Redesigning a minibinder against MraZ

The target is the transcriptional regulator MraZ from an unclassified Planctomycetota bacterium.

Target sequence: MFTGNYRHVVDEKNRIAIPSVLRDCVSEKRDGAGFYITRGLEGCLFMFPPRLWDEFVTDNVSKLPFTSARRNFERAFIAHAFKISCDPQGRIVVPPPLKEYAGLERDVVLVGAPGRIEIWDYNKWQALDEDNTKNLDKLAEELHRGGR

Starting binder, 65 residues: SSRLQALIDALKEMFDEAKKEGDDEDIERLKRILEFLQSNVSFYNNPEQKDLVKELEDLRKRFEQ

Predicted structure:
Amino acid sequence: MFTGNYRHVVDEKNRIAIPSVLRDCVSEKRDGAGFYITRGLEGCLFMFPPRLWDEFVTDNVSKLPFTSARRNFERAFIAHAFKISCDPQGRIVVPPPLKEYAGLERDVVLVGAPGRIEIWDYNKWQALDEDNTKNLDKLAEELHRGGR
Amino acid sequence: SSRLQALIDALKEMFDEAKKEGDDEDIERLKRILEFLQSNVSFYNNPEQKDLVKELEDLRKRFEQ
């Protein structure tokens, strides 16, 4: 299971080192080699082990009726996914269209989540994380004022 | 963005069709697709995408009935 958040950099060859704690969560025998990297809904990137990606497509998307709506979904999401490999140093190359989509500059954060790794621009992650903290503080304040 | 809206529009159309046909297996597939797409961070923090995230959550709740 992927967990934690880890600040890293994109180098001049568009590579990001995947932290060993995250790499150690996958095995080539169980999960397949490398990752599928895709668009995330909030302007981040998602990375999935190949087994989970293949199950997602085969068991869910491919079994839906072959309608124009399904084809639109495929073009909006599936067509923007790329299979990538780690090099011997545990680095991946970010496809340029995805780097542009996520607005990745030099500093990034890799975020562990159930079944995936997320890649965020550092400044975007910091702004979102601050807003999450403020929202939780507001809820805690409302509960405190309304509480006993 | 218009790309995220196109994705959500496609999901809504597929959910509506699966519900109209009473296809419980397709409804469950679409729920799993929606879960696959969601970020844990999205619900609290992006005002520009807040309406889209709400639409996805409302859609998910409709299929839990």

All structures and binding effects described here come from computation, not from measurement.

Problem: Were the starting binder, our first reference, to carry R3L/D26T/F43P, how would it fare?

Solution: It is predicted to bind far better, and it becomes the reference. In helix 1, R3 rests against target Y101, whereas L3 settles among target R39, L41, A76 and F77, a mostly greasy patch that plausibly suits leucine. In helix 2, T26 trades target L64 for P65, while loop position 43 makes no lasting contact either way. The pose also shifts, bringing binder M14 and I33 against target L64. No single substitution can take the credit.

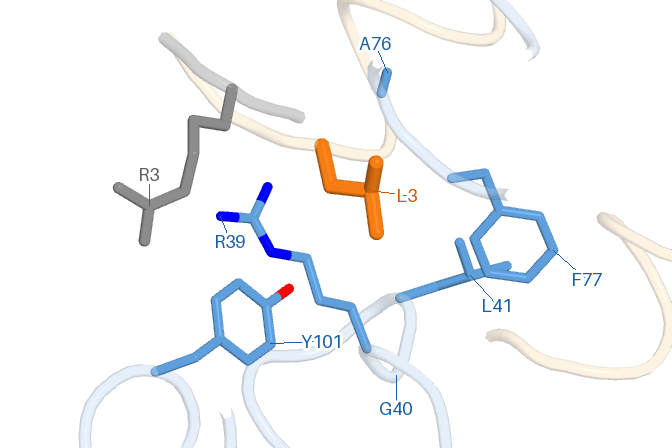
R3L near target R39, L41, A76, F77 and Y101, with the old side chain gray, the new one orange and target residues blue. Throughout, dashed lines are the polar contacts of just the one model drawn; a bond that most other predictions lack is treated as absent in the text.

Problem: Is E13D/D23T/F36Q good or bad for binding?

Solution: Very bad, by prediction, and no reliable pose emerges. In the reference, E13 meets target A69, loop residue D23 grazes target P65, and F36 in helix 2 nestles against target F48, F56 and F77. Putting a polar amide into that aromatic cluster is the likeliest culprit, though this step does not isolate it.

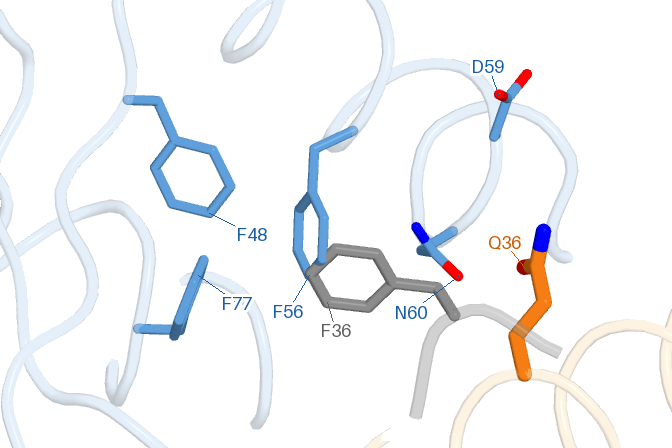
F36Q beside target F48, F56 and F77.

Problem: If the T26F/F36N/N40A variant were made, would it lose grip on the target?

Solution: Yes, its modelled grip loosens sharply, leaving its placement uncertain. Again F36 turns polar. Alanine also cannot supply the side-chain chemistry of N40, which lies against target F46 and hydrogen bonds to target R116, and a bulky ring replaces T26 beside target P65. Any of these could contribute.

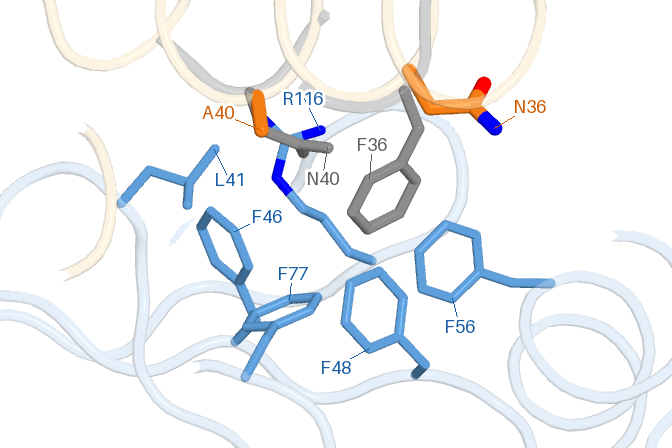
N40A and F36N laid onto the earlier pose, near target F46, F48, F56, F77 and R116.

Problem: Is F36Y likely to make the binder stickier?

Solution: No, likely much less sticky. Tyrosine touches the same target F48, F56 and F77, and binder N45 even gains a hydrogen bond to target N132, so the contacts alone do not explain the drop. One reasonable inference is that the added hydroxyl is costly to bury among phenylalanines.

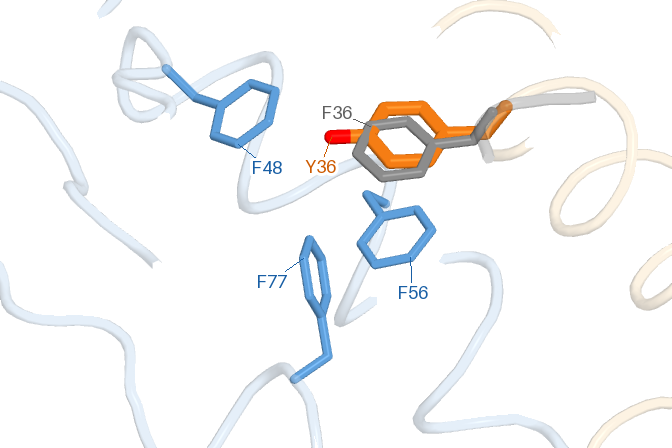
F36Y among target F48, F56 and F77.

Problem: With L37M, how would the binder compare with the reference?

Solution: Likely worse. L37 in helix 2 only brushes target L41, and methionine leans on it more fully. That extra contact does not pay off, perhaps because a flexible chain costs more to hold still.

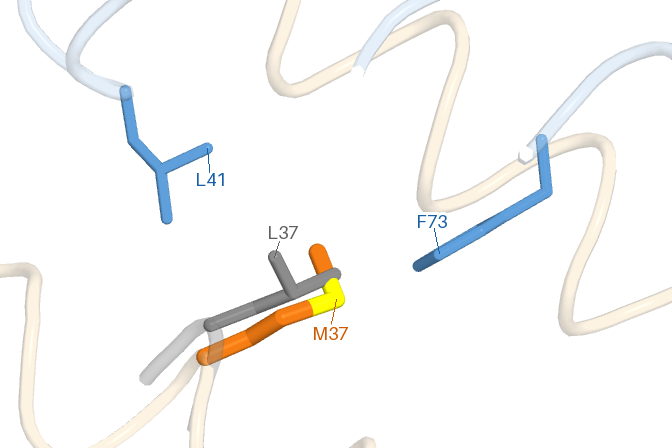
L37M near target L41 and F73.

Problem: Does S42I help or hurt binding?

Solution: It is predicted to hurt. Loop residue S42 hydrogen bonds through its backbone to target E42. Isoleucine touches target L41 instead, and the backbone bond from binder S39 to target R116 disappears too. A bulky, branched side chain may pull this loop out of position.

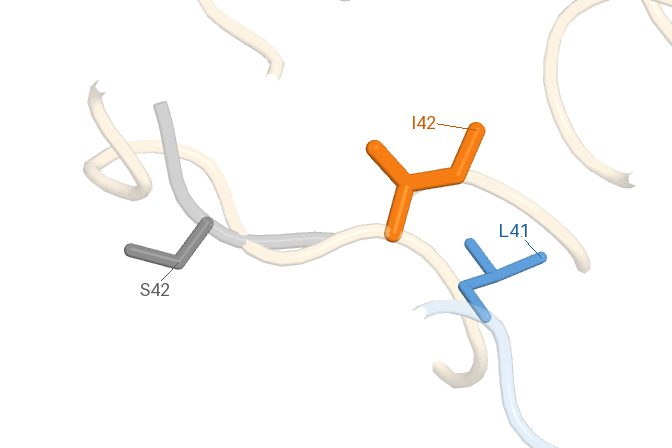
S42I beside target L41, with the old binder laid onto the new pose.

Problem: Would the S39A variant lose its hold on the target?

Solution: No, its hold is expected to tighten, making it the new reference. The hydrogen bond to target R116 comes from the backbone, so it survives without serine's hydroxyl, and binder N45 picks up contact with target E42. Alanine favors helices and may steady this end of helix 2.

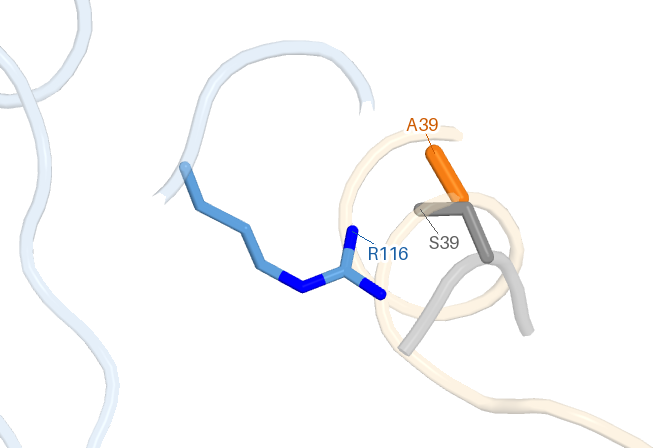
S39A beside target R116.

Problem: Should we expect a stickier binder from D23L?

Solution: No, binding is likely unchanged, and the reference stays. Aspartate and leucine both just graze target P65 from the loop, while binder N45 loses touch with target E42. A hydrophobic side chain seems to earn little with so little to cover.

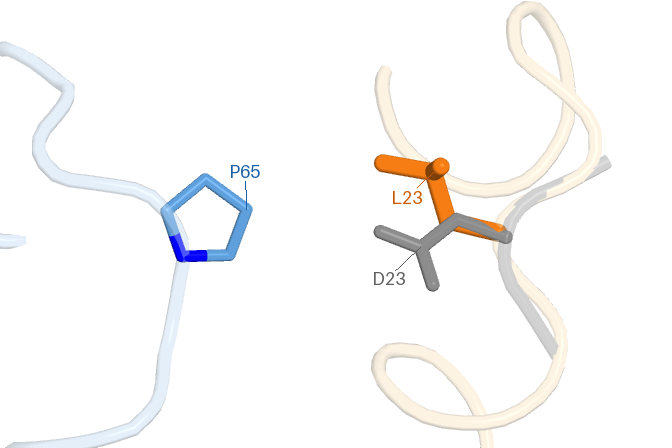
D23L near target P65.

Problem: Were the binder to carry L4F/A10L/R29Y, how would it fare?

Solution: Likely far worse than the reference, with no dependable pose. Beforehand, L4 skims target L41 and A10 sits against target F73, so larger residues could crowd helix 1. R29 in helix 2 hydrogen bonds to the backbone of target D59 but lies beside the similarly charged target K63. This step cannot separate the three effects.

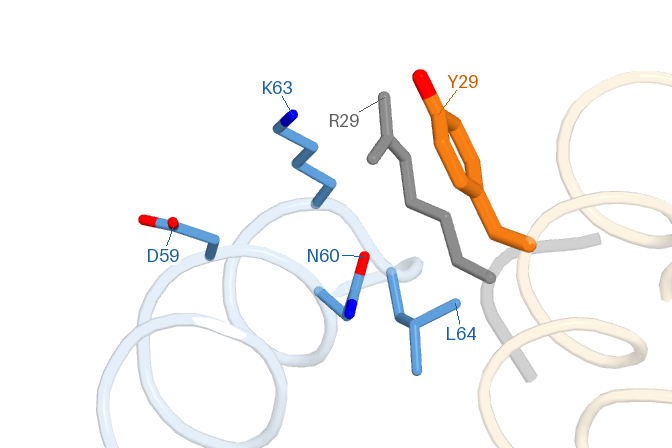
R29Y near target D59, N60, K63 and L64.

Problem: Good or bad for binding: V41Y?

Solution: Bad, according to the prediction. Loop residue V41 rests on target L41, whereas tyrosine finds no stable partner, and binder N45 loses target E42. The ring may simply be too large for the spot valine occupies.

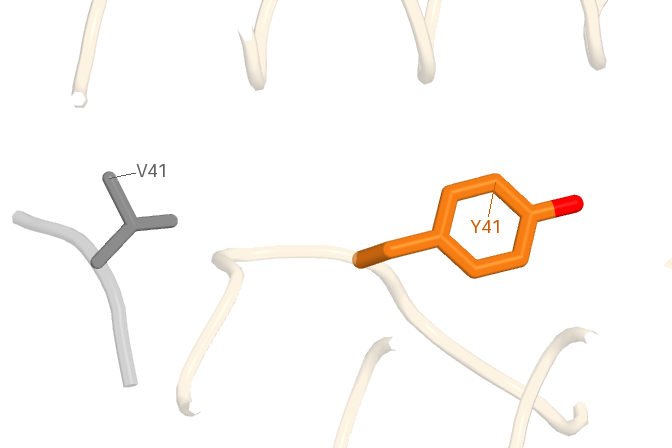
V41Y, with the old binder laid onto the new pose and no target residue close enough to draw.

Problem: If the R29Y/L34A/S42G variant were made, would its grip slip?

Solution: No, its computed grip tightens, and it becomes the reference. Y29 gives up the hydrogen bond to target D59 but keeps contact with target K63, now without positive charge facing positive charge. G42 retains the backbone bond to target E42, consistent with a small residue suiting this loop. Position 34 makes no regular target contact before or after, and binder N45 parts from target E42. Charge relief is an attractive explanation, but the three substitutions share the result.

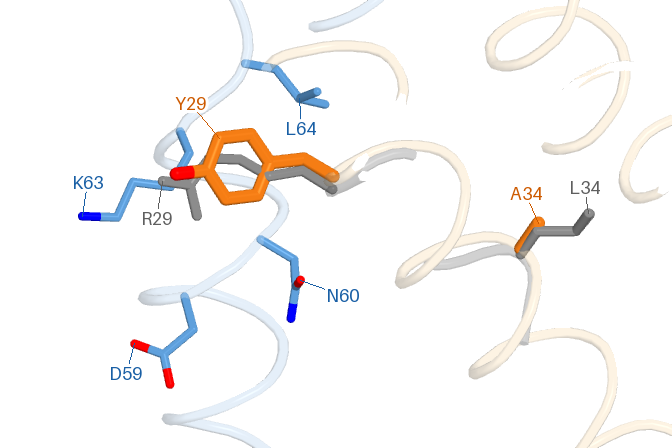
R29Y and L34A, with target D59, N60, K63 and L64.

Problem: Is A10I/F36L/N40D likely to make the binder stickier?

Solution: No, likely far less sticky, and the pose is unresolved. F36 now contacts target L52 as well as F48, F56 and F77, a space leucine may underfill. Aspartate could pair with target R116, as N40 does, but would bring charge beside target F46 and F48. Isoleucine adds bulk at A10, against target F73. The blame cannot be divided.

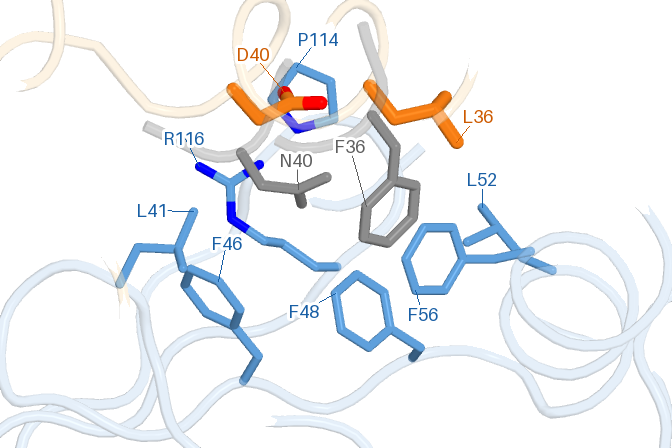
N40D and F36L laid onto the earlier pose, near target F46, F48, L52, F56 and R116.

Problem: How would a binder carrying L4F/A10L/R32N compare with the reference?

Solution: Likely far worse, again without a trustworthy pose. R32 in helix 2 only skims target D59 and N60. L4F/A10L has now appeared in two large losses, while its earlier companion R29Y is tolerated in the reference. Suspicion therefore falls on this pair, especially crowding between position 10 and target F73.

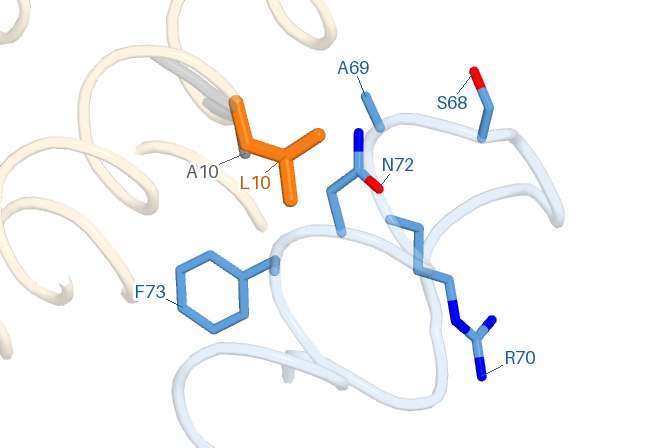
A10L laid onto the earlier pose, near target A69, N72 and F73.

Problem: Is D9S/Y44S/N45K good or bad for binding?

Solution: Neither, as modelled, so the reference stands. Position 9 stays clear of the target. Loop residue Y44 hydrogen bonds to target E118 and lies against target W120, while serine merely brushes target E42. K45 reaches target D131, a favorable charge match, where N45 grazed target N132 and N135. Either the losses and gains cancel or these contacts matter little.

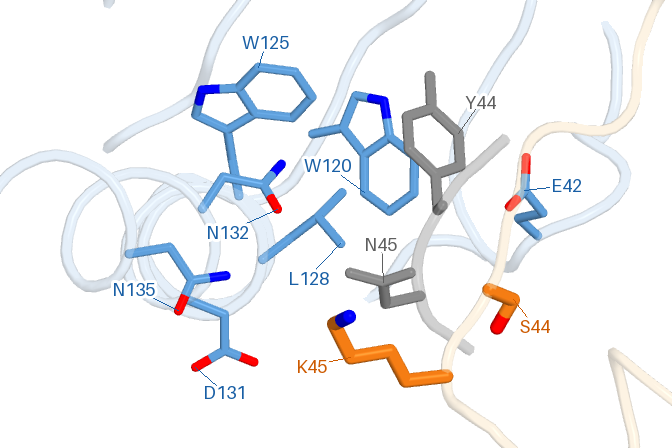
N45K and Y44S near target E42, W120, D131, N132 and N135.

Problem: Would the A6R variant lose grip on the target?

Solution: No, its predicted grip stays about the same, and the substitution is not kept. A6 in helix 1 makes no consistent contact. Arginine reaches target A76 but also approaches the positive target R39, so repulsion may offset the added packing.

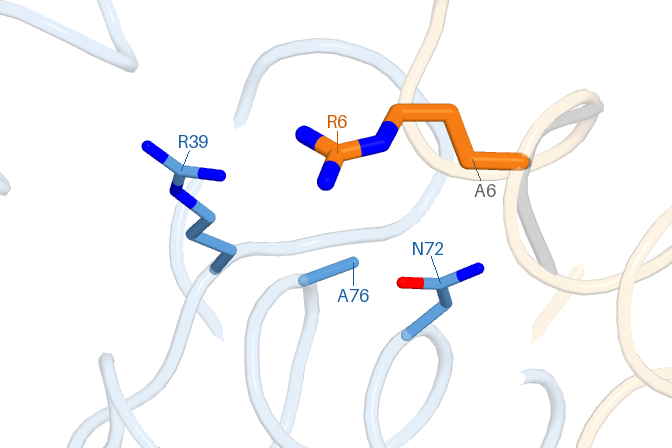
A6R near target R39, N72 and A76.

Problem: Is L3Y/N40S/Y44H likely to make the binder stickier?

Solution: No, likely much less sticky. Y3 keeps leucine's partners and adds contact with target G40 and a hydrogen bond to the backbone of target R39. S40 touches target L41 and F46 but loses F48 and the hydrogen bond to R116. H44 exchanges target E118 and W120 for E42 and L128, and binder Q49 loses target E42. Since an earlier variant tolerated losing Y44, N40S is a leading suspect, though new contacts do not clear L3Y.

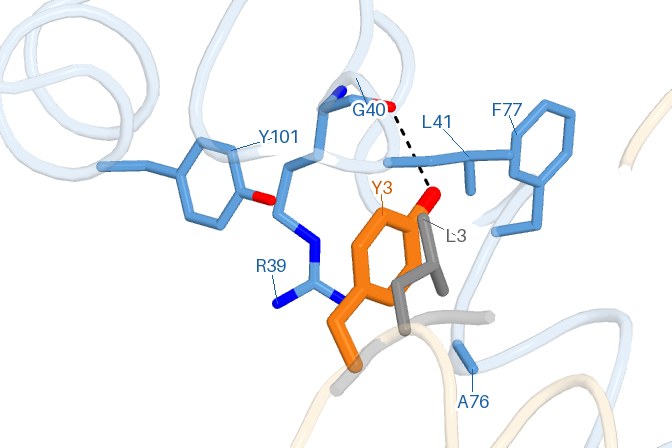
L3Y near target R39, G40, L41, A76, F77 and Y101.

The best design carries R3L/D26T/R29Y/L34A/S39A/S42G/F43P. It has a confidently modelled interface and is predicted to bind far better than the start.

Final sequence: SSLLQALIDALKEMFDEAKKEGDDETIEYLKRIAEFLQANVGPYNNPEQKDLVKELEDLRKRFEQ

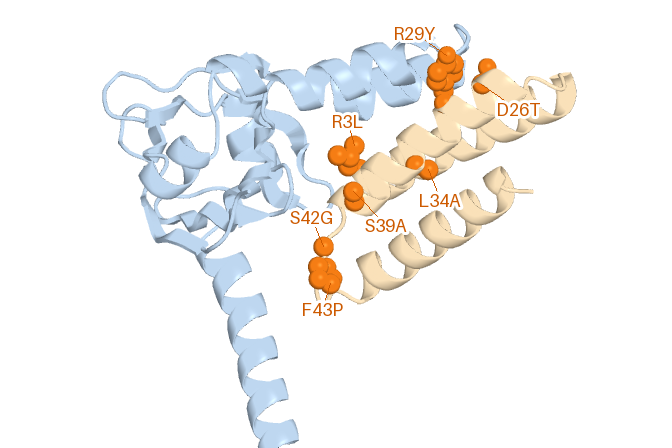
The final complex, with the target pale blue, the binder pale orange and side chains that differ from the start as orange spheres.

For this target, the predictions favor a closely fitted hydrophobic face. Binder F36 belongs among target F48, L52, F56 and F77, where even tyrosine is a large setback. Binder L7, L11, M14, L30 and I33, never varied here, cover the surface around target L64, F73 and F77. The best design also has leucine at position 3, alanine at 10 against target F73, and leucine at 37 and valine at 41 against target L41.

Around that core, the predictions favor asparagine at binder position 40 and alanine at 39, both hydrogen bonding to target R116, and a small residue at 42 whose backbone reaches target E42. Uncharged T26 and Y29 appear to suit target P65 and K63, though neither was tested alone. They disfavor polar groups at 36 and extra bulk at 41 and 42. Enlarging position 10 or replacing N40 also looks risky, on evidence from combined substitutions only, and added contact by itself is no guarantee of better predicted binding.